# Reviewing a minibinder against a HicA family toxin

The binder covers a surface of its target, a HicA family toxin from a type II toxin-antitoxin system, that spans a helix, the adjacent strands and nearby loops.

Target sequence: MSRLNPCKRRDFIKKLRKLGFEQPRSGTRHQFMIYQQYRLTIPSNSEYSVPQLKMMIKEVENIMSREITIDEWNEL

Starting 94-residue binder: MSEFLEALRRIRTVDDVEDYIRLYRGGEAIEEEIAEALAEVDEETLDRLTRLVFALYRERGPEVDAQAFIKFMENLSDRAGDSFWRAFDRSMEQ

The predicted pose of the binder on its target:
Amino acid sequence: MSRLNPCKRRDFIKKLRKLGFEQPRSGTRHQFMIYQQYRLTIPSNSEYSVPQLKMMIKEVENIMSREITIDEWNEL
Amino acid sequence: MSEFLEALRRIRTVDDVEDYIRLYRGGEAIEEEIAEALAEVDEETLDRLTRLVFALYRERGPEVDAQAFIKFMENLSDRAGDSFWRAFDRSMEQ
Repeated sequence: MSRLNPCKRRDFIKKLRKLGFEQPRSGTRHQFMIYQQYRLTIPSNSEYSVPQLKMMIKEVENIMSREITIDEWNEL
Repeated sequence: MSEFLEALRRIRTVDDVEDYIRLYRGGEAIEEEIAEALAEVDEETLDRLTRLVFALYRERGPEVDAQAFIKFMENLSDRAGDSFWRAFDRSMEQ
């Protein structure tokens, strides 16, 4: 059974680019990435642990209005 | 003293945190006010907010407004640095 692994920030960004998010942009305090009209804040820490990653993938799913399976995420 | 800062100081429960982060629905100007308030809280308040936001996610994770939660967590991490995320990881170990 597939499981979620920690993900480096730069790899997280690459996966979002493959999903159709635009390149990261700088806001006043934090970076964000845009999918259509929606923004996702990109936390500044260099590696996202499994709990943090789950939280972020949930928001990616909300933004894209679809589920992203662990298998799909791992293959990005 | 801003109303956003005073409201942070009054937070005592998980419900209080969840109510507070709903303020993010007010848009960018509110977002900036909250960020400024979080930059100014004392260490005791910061520690309390950190414990409560971790508890909020543990207790209500699937039901939490993910956008608001992520913004609040990132603002808190600006104060605590890398130790914040390590503390979050430890809090989530199960």

The target helix presents Pro51, Gln52, Met55, Lys58 and Glu59. Its strands supply Arg39 and Thr41, and its loops include Thr28 to His30, Pro43 to Asn45, and Ser49.

Every structure and outcome here is computed, and none is measured. All mutations are in the binder. Each mutant is built from and compared with the working design, the best so far, and replaces it only by ranking higher.

## 1. Glu74Met and Asp89Met

Binder Glu74 lies against target His30, Thr41 and Pro43 and hydrogen bonds to Ser44, while Asp89 bonds to target Ser49. The mutant is far less likely to bind, by the model, and has no reliable placement. Methionine is a poor partner for either serine, which may explain the loss.

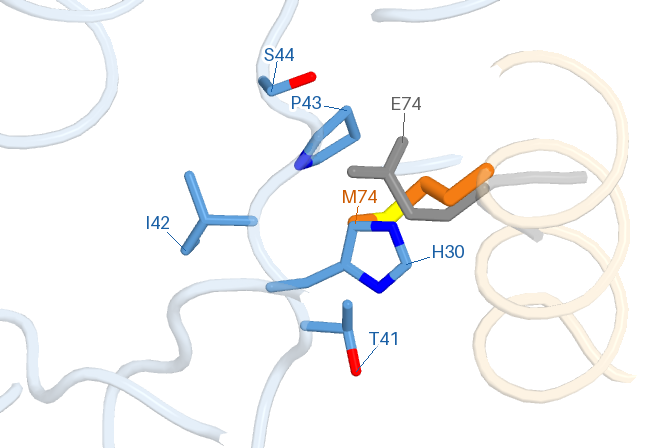
Glu74Met near target His30, Thr41, Pro43 and Ser44, with the old side chain gray, the new one orange and target residues blue. Throughout, dashed lines are the polar contacts of just the one model drawn; the discussion ignores those that don't recur across predictions.

## 2. Ile70Val and Asn75Ser

Ile70, on binder helix 5, meets target Thr41, Met55 and Glu59; Asn75 only grazes His30. The result is a predicted loss. Ser75 stays peripheral, and Val70 keeps Thr41 and Glu59 but gives up Met55. Reduced hydrophobic coverage may outweigh contacts gained elsewhere, though neither mutation is tested alone.

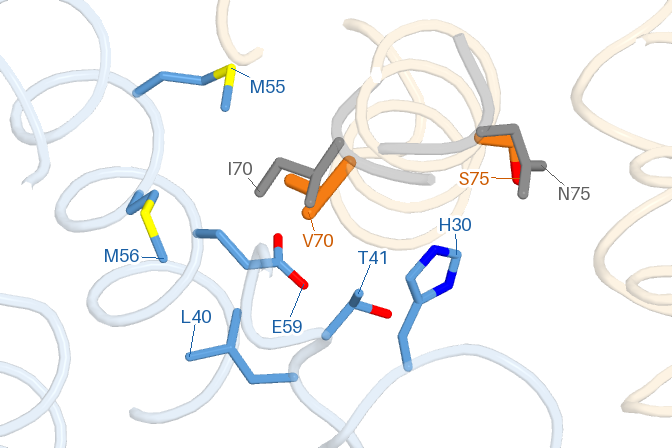
Ile70Val and Asn75Ser with target His30, Thr41, Met55 and Glu59.

## 3. Arg25Pro and Gln67His

Arg25, in binder helix 2, has no lasting target contact, and Gln67 hydrogen bonds to target Glu59. The pair is predicted to be advantageous, and both join the working design. Pro25 stays off the interface, while His67 bonds to Glu59 through the backbone. Binder Tyr57, Ala66 and Ile70 gain contacts along the target helix, suggesting closer seating that cannot be credited to either mutation individually.

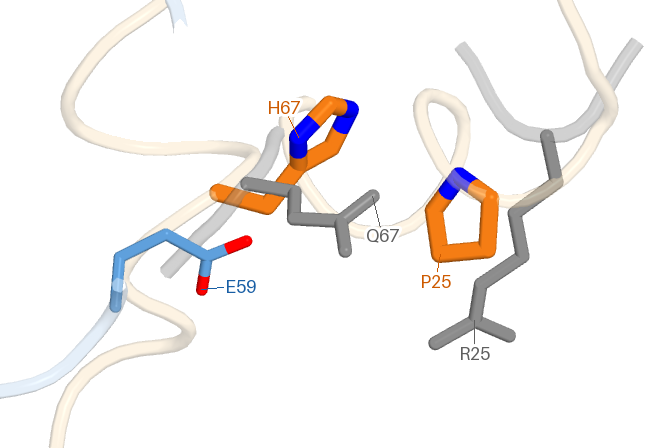
Gln67His and Arg25Pro with target Glu59.

## 4. Ala35Pro, Pro62Met, Phe69Trp and Phe88Leu

Binder Ala35 rests against target Arg29, Pro62 brushes Lys58, Phe69 meets Met55, and Phe88 covers Pro51 and Gln52. This mutant is expected to be a much weaker binder, and its position is uncertain. Proline could disrupt binder helix 3, and resizing the aromatic residues could spoil their fit.

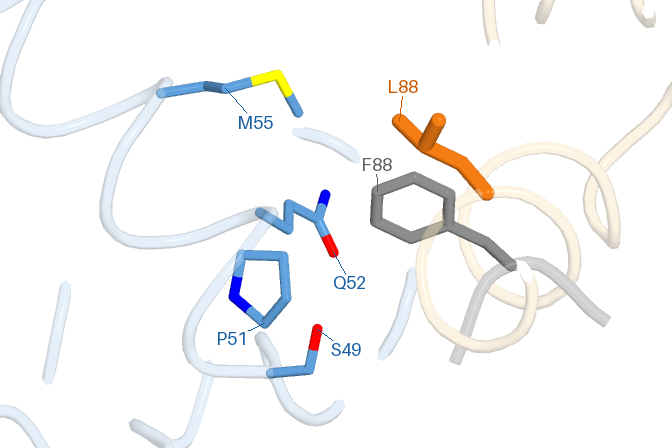
Phe88Leu beside target Pro51, Gln52 and Met55.

## 5. Glu74Asp and Trp85Thr

Glu74 bonds to the backbone of target Ser44, and Trp85, on binder helix 6, lies against Asn45 and Gln52, bonding to the former. A large predicted loss follows, with no dependable binding mode. Threonine probably cannot replace the broad indole ring, and the shorter acid may add to the problem.

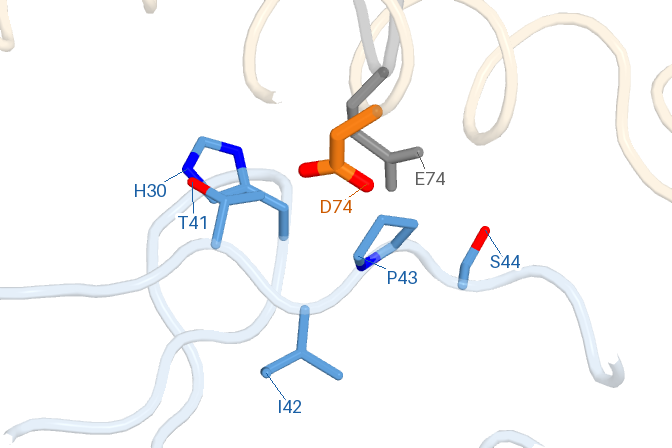
Glu74Asp near target His30, Pro43 and Ser44.

## 6. Glu36Tyr, Tyr57His, Val64Leu and Ile70Leu

Binder Glu36 skims target Arg29, Tyr57 touches Pro51 and bonds to its backbone, Val64 has no steady partner, and Ile70 spans Thr41, Met55, Met56 and Glu59. The mutant is inferior by the score. Tyr36 and Leu64 make only glancing contact, and His57 trades Pro51 for Met55. Leu70 gains Leu40 but leaves Met56 and Glu59, hinting that shape matters here as well as hydrophobicity.

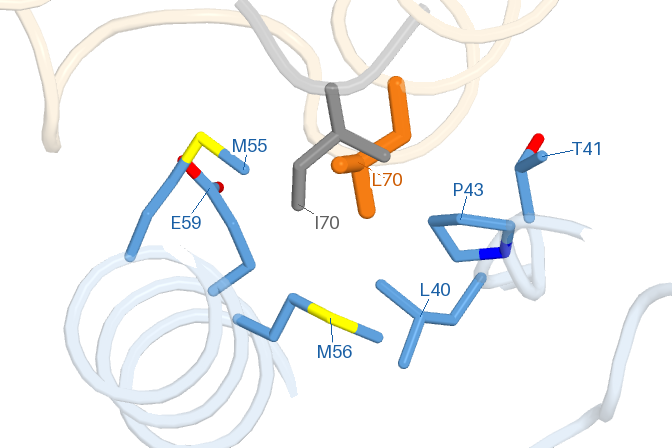
Ile70Leu among target Leu40, Thr41, Met55, Met56 and Glu59.

## 7. Lys71His

Lys71, on binder helix 5, makes only light contact with target Thr41. The mutation is predicted to be damaging. His71 is just as marginal, so local contacts explain little. Elsewhere, binder His67 gains target Arg39, but Tyr57 loses its bond to Pro51 and Ala66 leaves Lys58, suggesting an indirect effect.

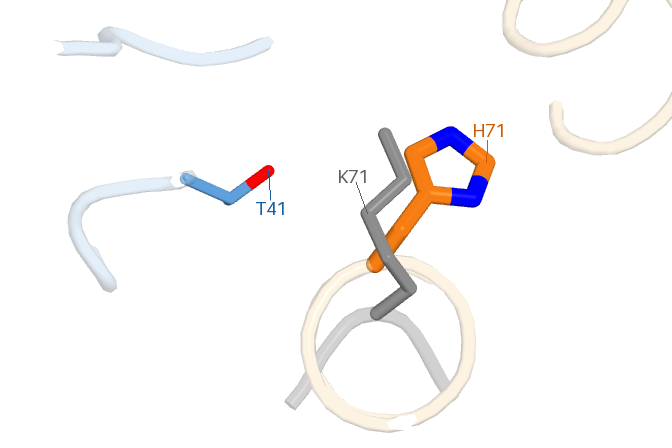
Lys71His beside target Thr41.

## 8. Val64Met and Phe88Tyr

Val64 sits in a binder loop without a regular partner, while Phe88 lies over target Pro51 and Gln52. The model finds this mutant far less likely to bind and cannot place it with confidence. Tyrosine's hydroxyl may be awkward near the nonpolar proline ring, although Met64 could contribute.

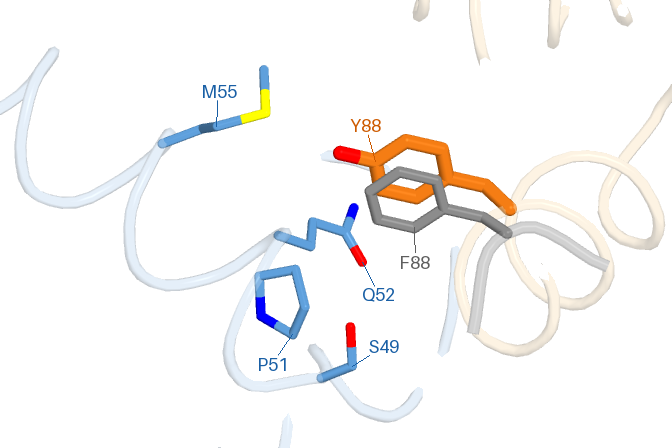
Phe88Tyr near target Pro51, Gln52 and Met55.

## 9. Phe69Trp, Glu74Pro, Asp78Glu and Phe88Trp

In the working design, Phe69 touches target Met55, Glu74 bonds to Ser44, Asp78 bonds to His30, and Phe88 meets Pro51 and Gln52. The combination is predicted to be severely damaging, leaving no trustworthy complex. Proline may bend binder helix 5, and the tryptophans may crowd the interface.

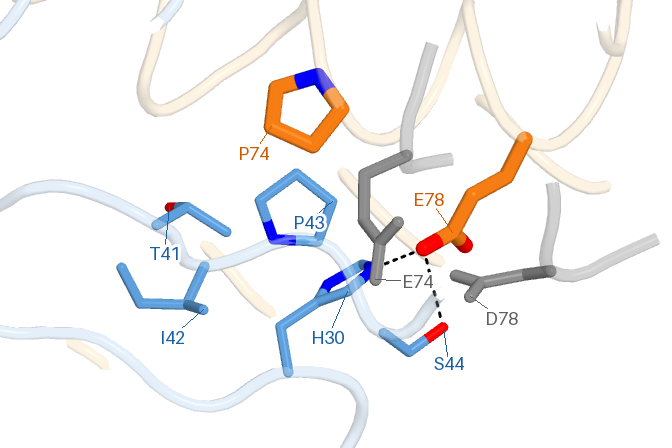
Glu74Pro and Asp78Glu near target His30, Pro43 and Ser44.

## 10. Phe69Val, Asp78His, Phe88Thr and Met92Ile

Binder Phe69 contacts target Met55, Asp78 pairs with His30, and Phe88 and Met92 share Pro51. A much weaker binder is expected, with its docking unresolved. Removing both rings plausibly strips nonpolar cover from the target helix, but the individual effects are unknown.

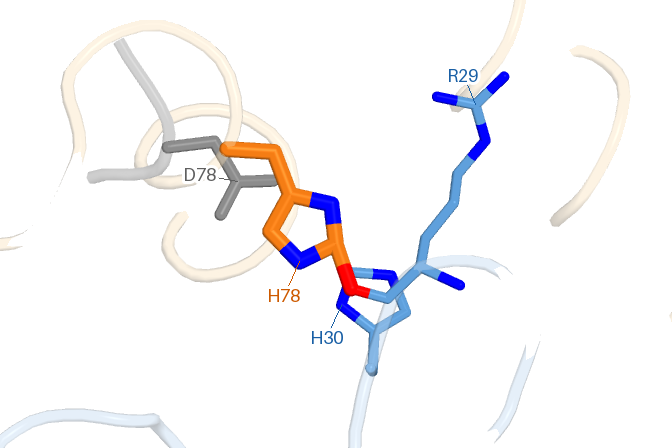
Asp78His beside target Arg29 and His30.

## 11. Pro62Met and Glu74Asn

Binder Pro62 grazes target Lys58, and Glu74 touches His30, Thr41 and Pro43 while bonding to Ser44. The pair is predicted to be tolerated, with no clear gain, and is not kept. The binder shifts: Met62 reaches Met55 and Glu59, and Asn74 bonds to both the backbone and side chain of Ser44. Bonds gained at target Thr28 and His30 may offset losses along the helix. Position 74 apparently need not be charged, at least alongside Met62.

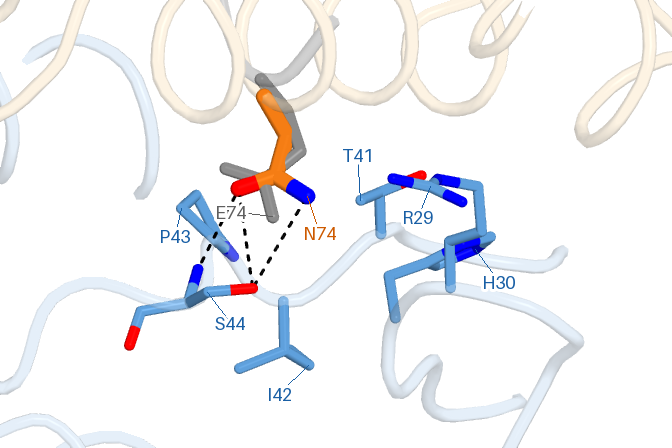
Glu74Asn near target His30, Pro43 and Ser44.

## 12. Glu36Trp, Tyr57Thr, His67Asn and Trp85Ser

Binder Glu36 brushes target Arg29, while Tyr57, His67 and Trp85 hydrogen bond to Pro51, Glu59 and Asn45, respectively. The mutant is greatly inferior by the score, and no convincing arrangement emerges. Small alcohols at 57 and 85 probably leave gaps where aromatic rings met the target.

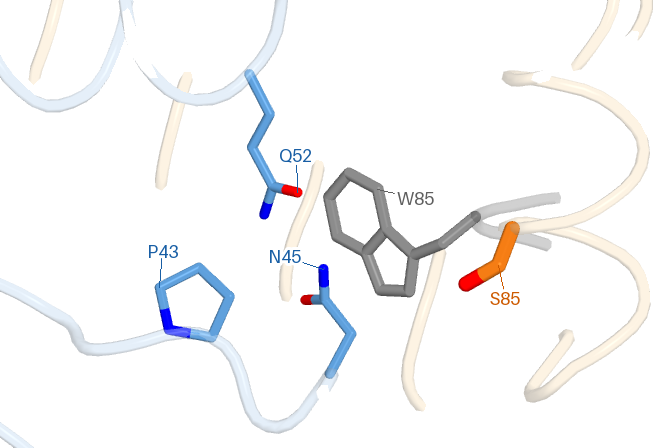
Trp85Ser, with the mutant overlaid on the earlier pose, near target Pro43, Asn45 and Gln52.

## 13. Ala66Leu

Ala66, on binder helix 5, sits against target Lys58 and Glu59. The mutant is expected to be a much stronger binder and becomes the working design. Leu66 keeps the same partners and probably covers more of their nonpolar stems, since even charged residues offer hydrocarbon surface. Binder Pro62 also settles against Lys58, Trp85 reaches Pro43, and His67 bonds to the Arg39 backbone. The gain comes despite Tyr57 and His67 losing their earlier hydrogen bonds.

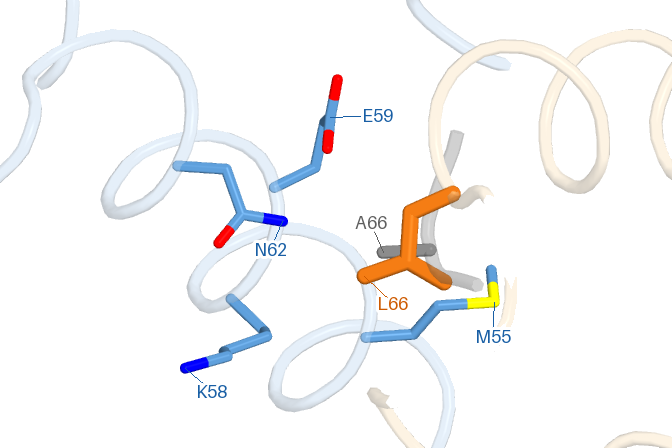
Ala66Leu among target Met55, Lys58, Glu59 and Asn62.

## 14. Ala35Val, Thr50Ile, Ala68Gly and Lys71Val

Binder Ala35 touches target Arg29, Lys71 skims Thr41, and Thr50 and Ala68 lack stable target contacts. Together the mutations give a predicted gain, and all are carried forward. Val35 stays on Arg29, Val71 grazes His30 and Thr41, and Ile50 and Gly68 remain off the interface. Binder Glu28 and Glu31 gain bonds to target Thr28 and His30, while His67 and Asp78 lose theirs to Arg39 and His30. A closer fit of helix 3 to this loop may be responsible, but no single mutation can take the credit.

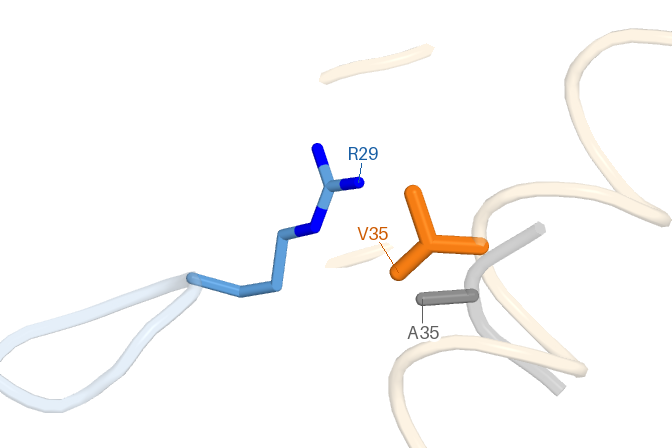
Ala35Val beside target Arg29.

## 15. Pro62Asn

Pro62, in a binder loop, now rests against target Lys58. Its predicted effect is neutral, and the working design keeps proline. Asn62 holds the same contact, suggesting that this position does not depend on the proline ring.

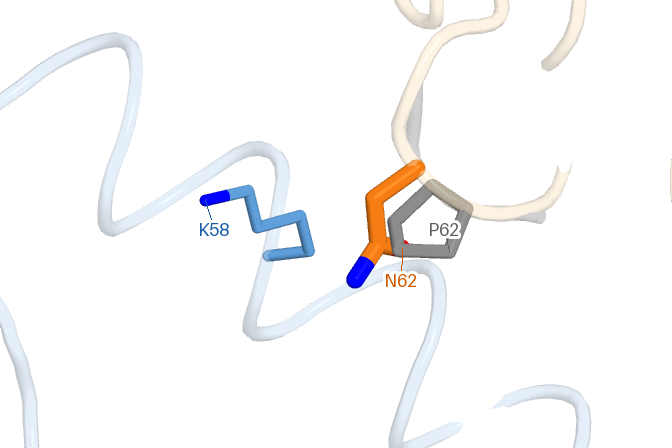
Pro62Asn beside target Lys58.

## 16. Phe88Val and Asp89Ile

On binder helix 6, Phe88 covers target Pro51 and Asp89 bonds to Ser49. By the model, binding becomes far less likely, with no credible pose. Valine offers less surface and isoleucine's side chain cannot hydrogen bond, so either could loosen this helix's hold.

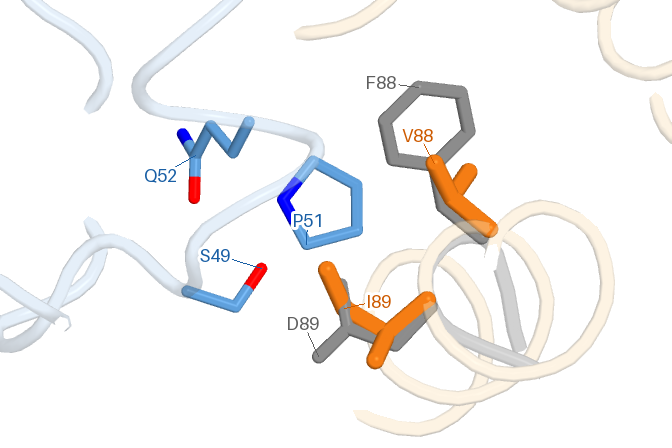
Asp89Ile and Phe88Val, with the mutant overlaid on the earlier pose, near target Ser49, Pro51 and Gln52.

## 17. Glu31Asp, Leu66Ile, Glu74Asp and Phe88Glu

Binder Glu31 engages target Arg29 and His30, Leu66 meets Lys58 and Glu59, Glu74 bonds to Ser44, and Phe88 contacts Pro51. The predicted loss is large, and the binding geometry is undetermined. A charge facing Pro51 is a plausible cause, though the other mutations also alter interface residues.

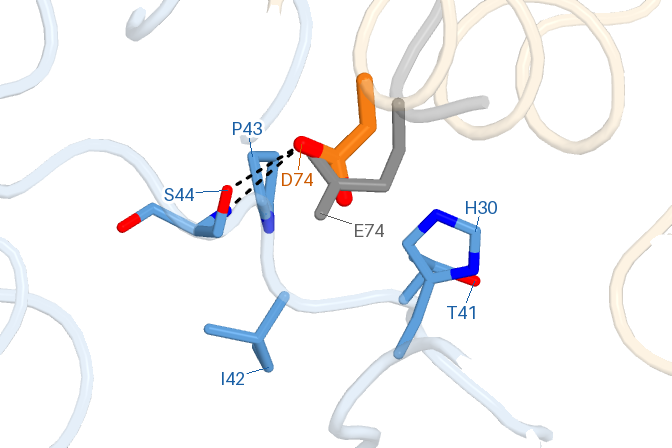
Glu74Asp near target Thr41, Pro43 and Ser44.

## 18. Phe88Tyr

Binder Phe88 sits against target Pro51, and this mutation adds just a hydroxyl. It is predicted to be highly damaging. The binder shifts and Tyr88 meets Met55 instead, while binder Tyr57 leaves Met55 and Val35 leaves Arg29. The site seems to need phenylalanine's particular size and nonpolar ring, consistent with the large loss in every mutant that replaces it.

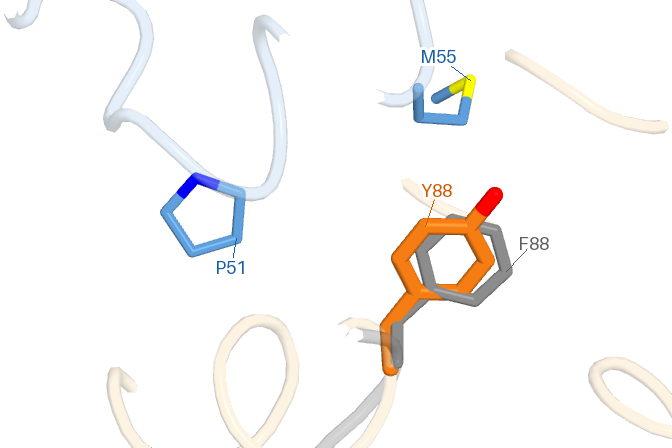
Phe88Tyr, with the previous binder overlaid on the new pose, near target Pro51 and Met55.

## The resulting design and what the target favors

Mutant 14 is the best overall, carrying Arg25Pro, Ala35Val, Thr50Ile, Ala66Leu, Gln67His, Ala68Gly and Lys71Val. It is expected to be a much stronger binder than the starting design, and its interface is modelled with confidence.

Final sequence: MSEFLEALRRIRTVDDVEDYIRLYPGGEAIEEEIVEALAEVDEETLDRLIRLVFALYRERGPEVDLHGFIVFMENLSDRAGDSFWRAFDRSMEQ

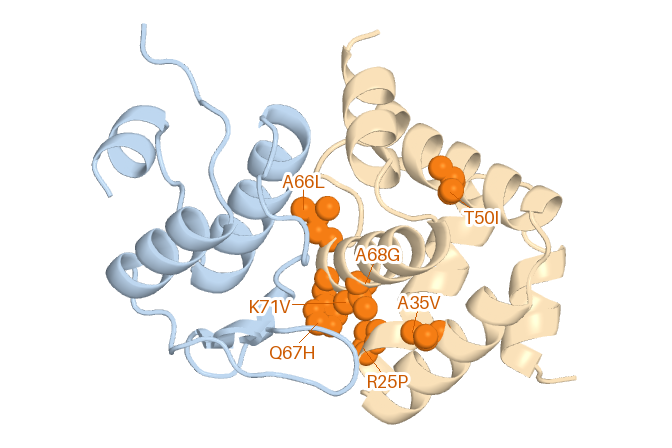
The final complex, with the target pale blue, the binder pale orange and side chains that differ from the start as orange spheres.

The predictions favor well-fitted nonpolar cover of the target helix. The clearest evidence, from single mutations, supports binder Leu66 against target Lys58 and Glu59, and Phe88 against Pro51. Combined mutations suggest keeping Ile70 across Thr41, Met55 and Met56, aromatic Tyr57 and Phe69 at Met55, Trp85 at Asn45 and Gln52, and Met92 at Pro51.

Around this patch, the models favor polar partners: binder Glu28 for target Thr28 and Arg39, Glu31 for His30, and Asp89 for Ser49, with nonpolar Val35 beside Arg29. Target Ser44 is served by Glu74, or possibly asparagine, while binder position 62 accepts some variation.

The predictions argue against replacing Phe88, even with tyrosine, and against histidine at 71. Less directly, they discourage shrinking Trp85, making position 74 or 89 nonpolar, using aspartate at 74, and putting proline into the helices that contact the target.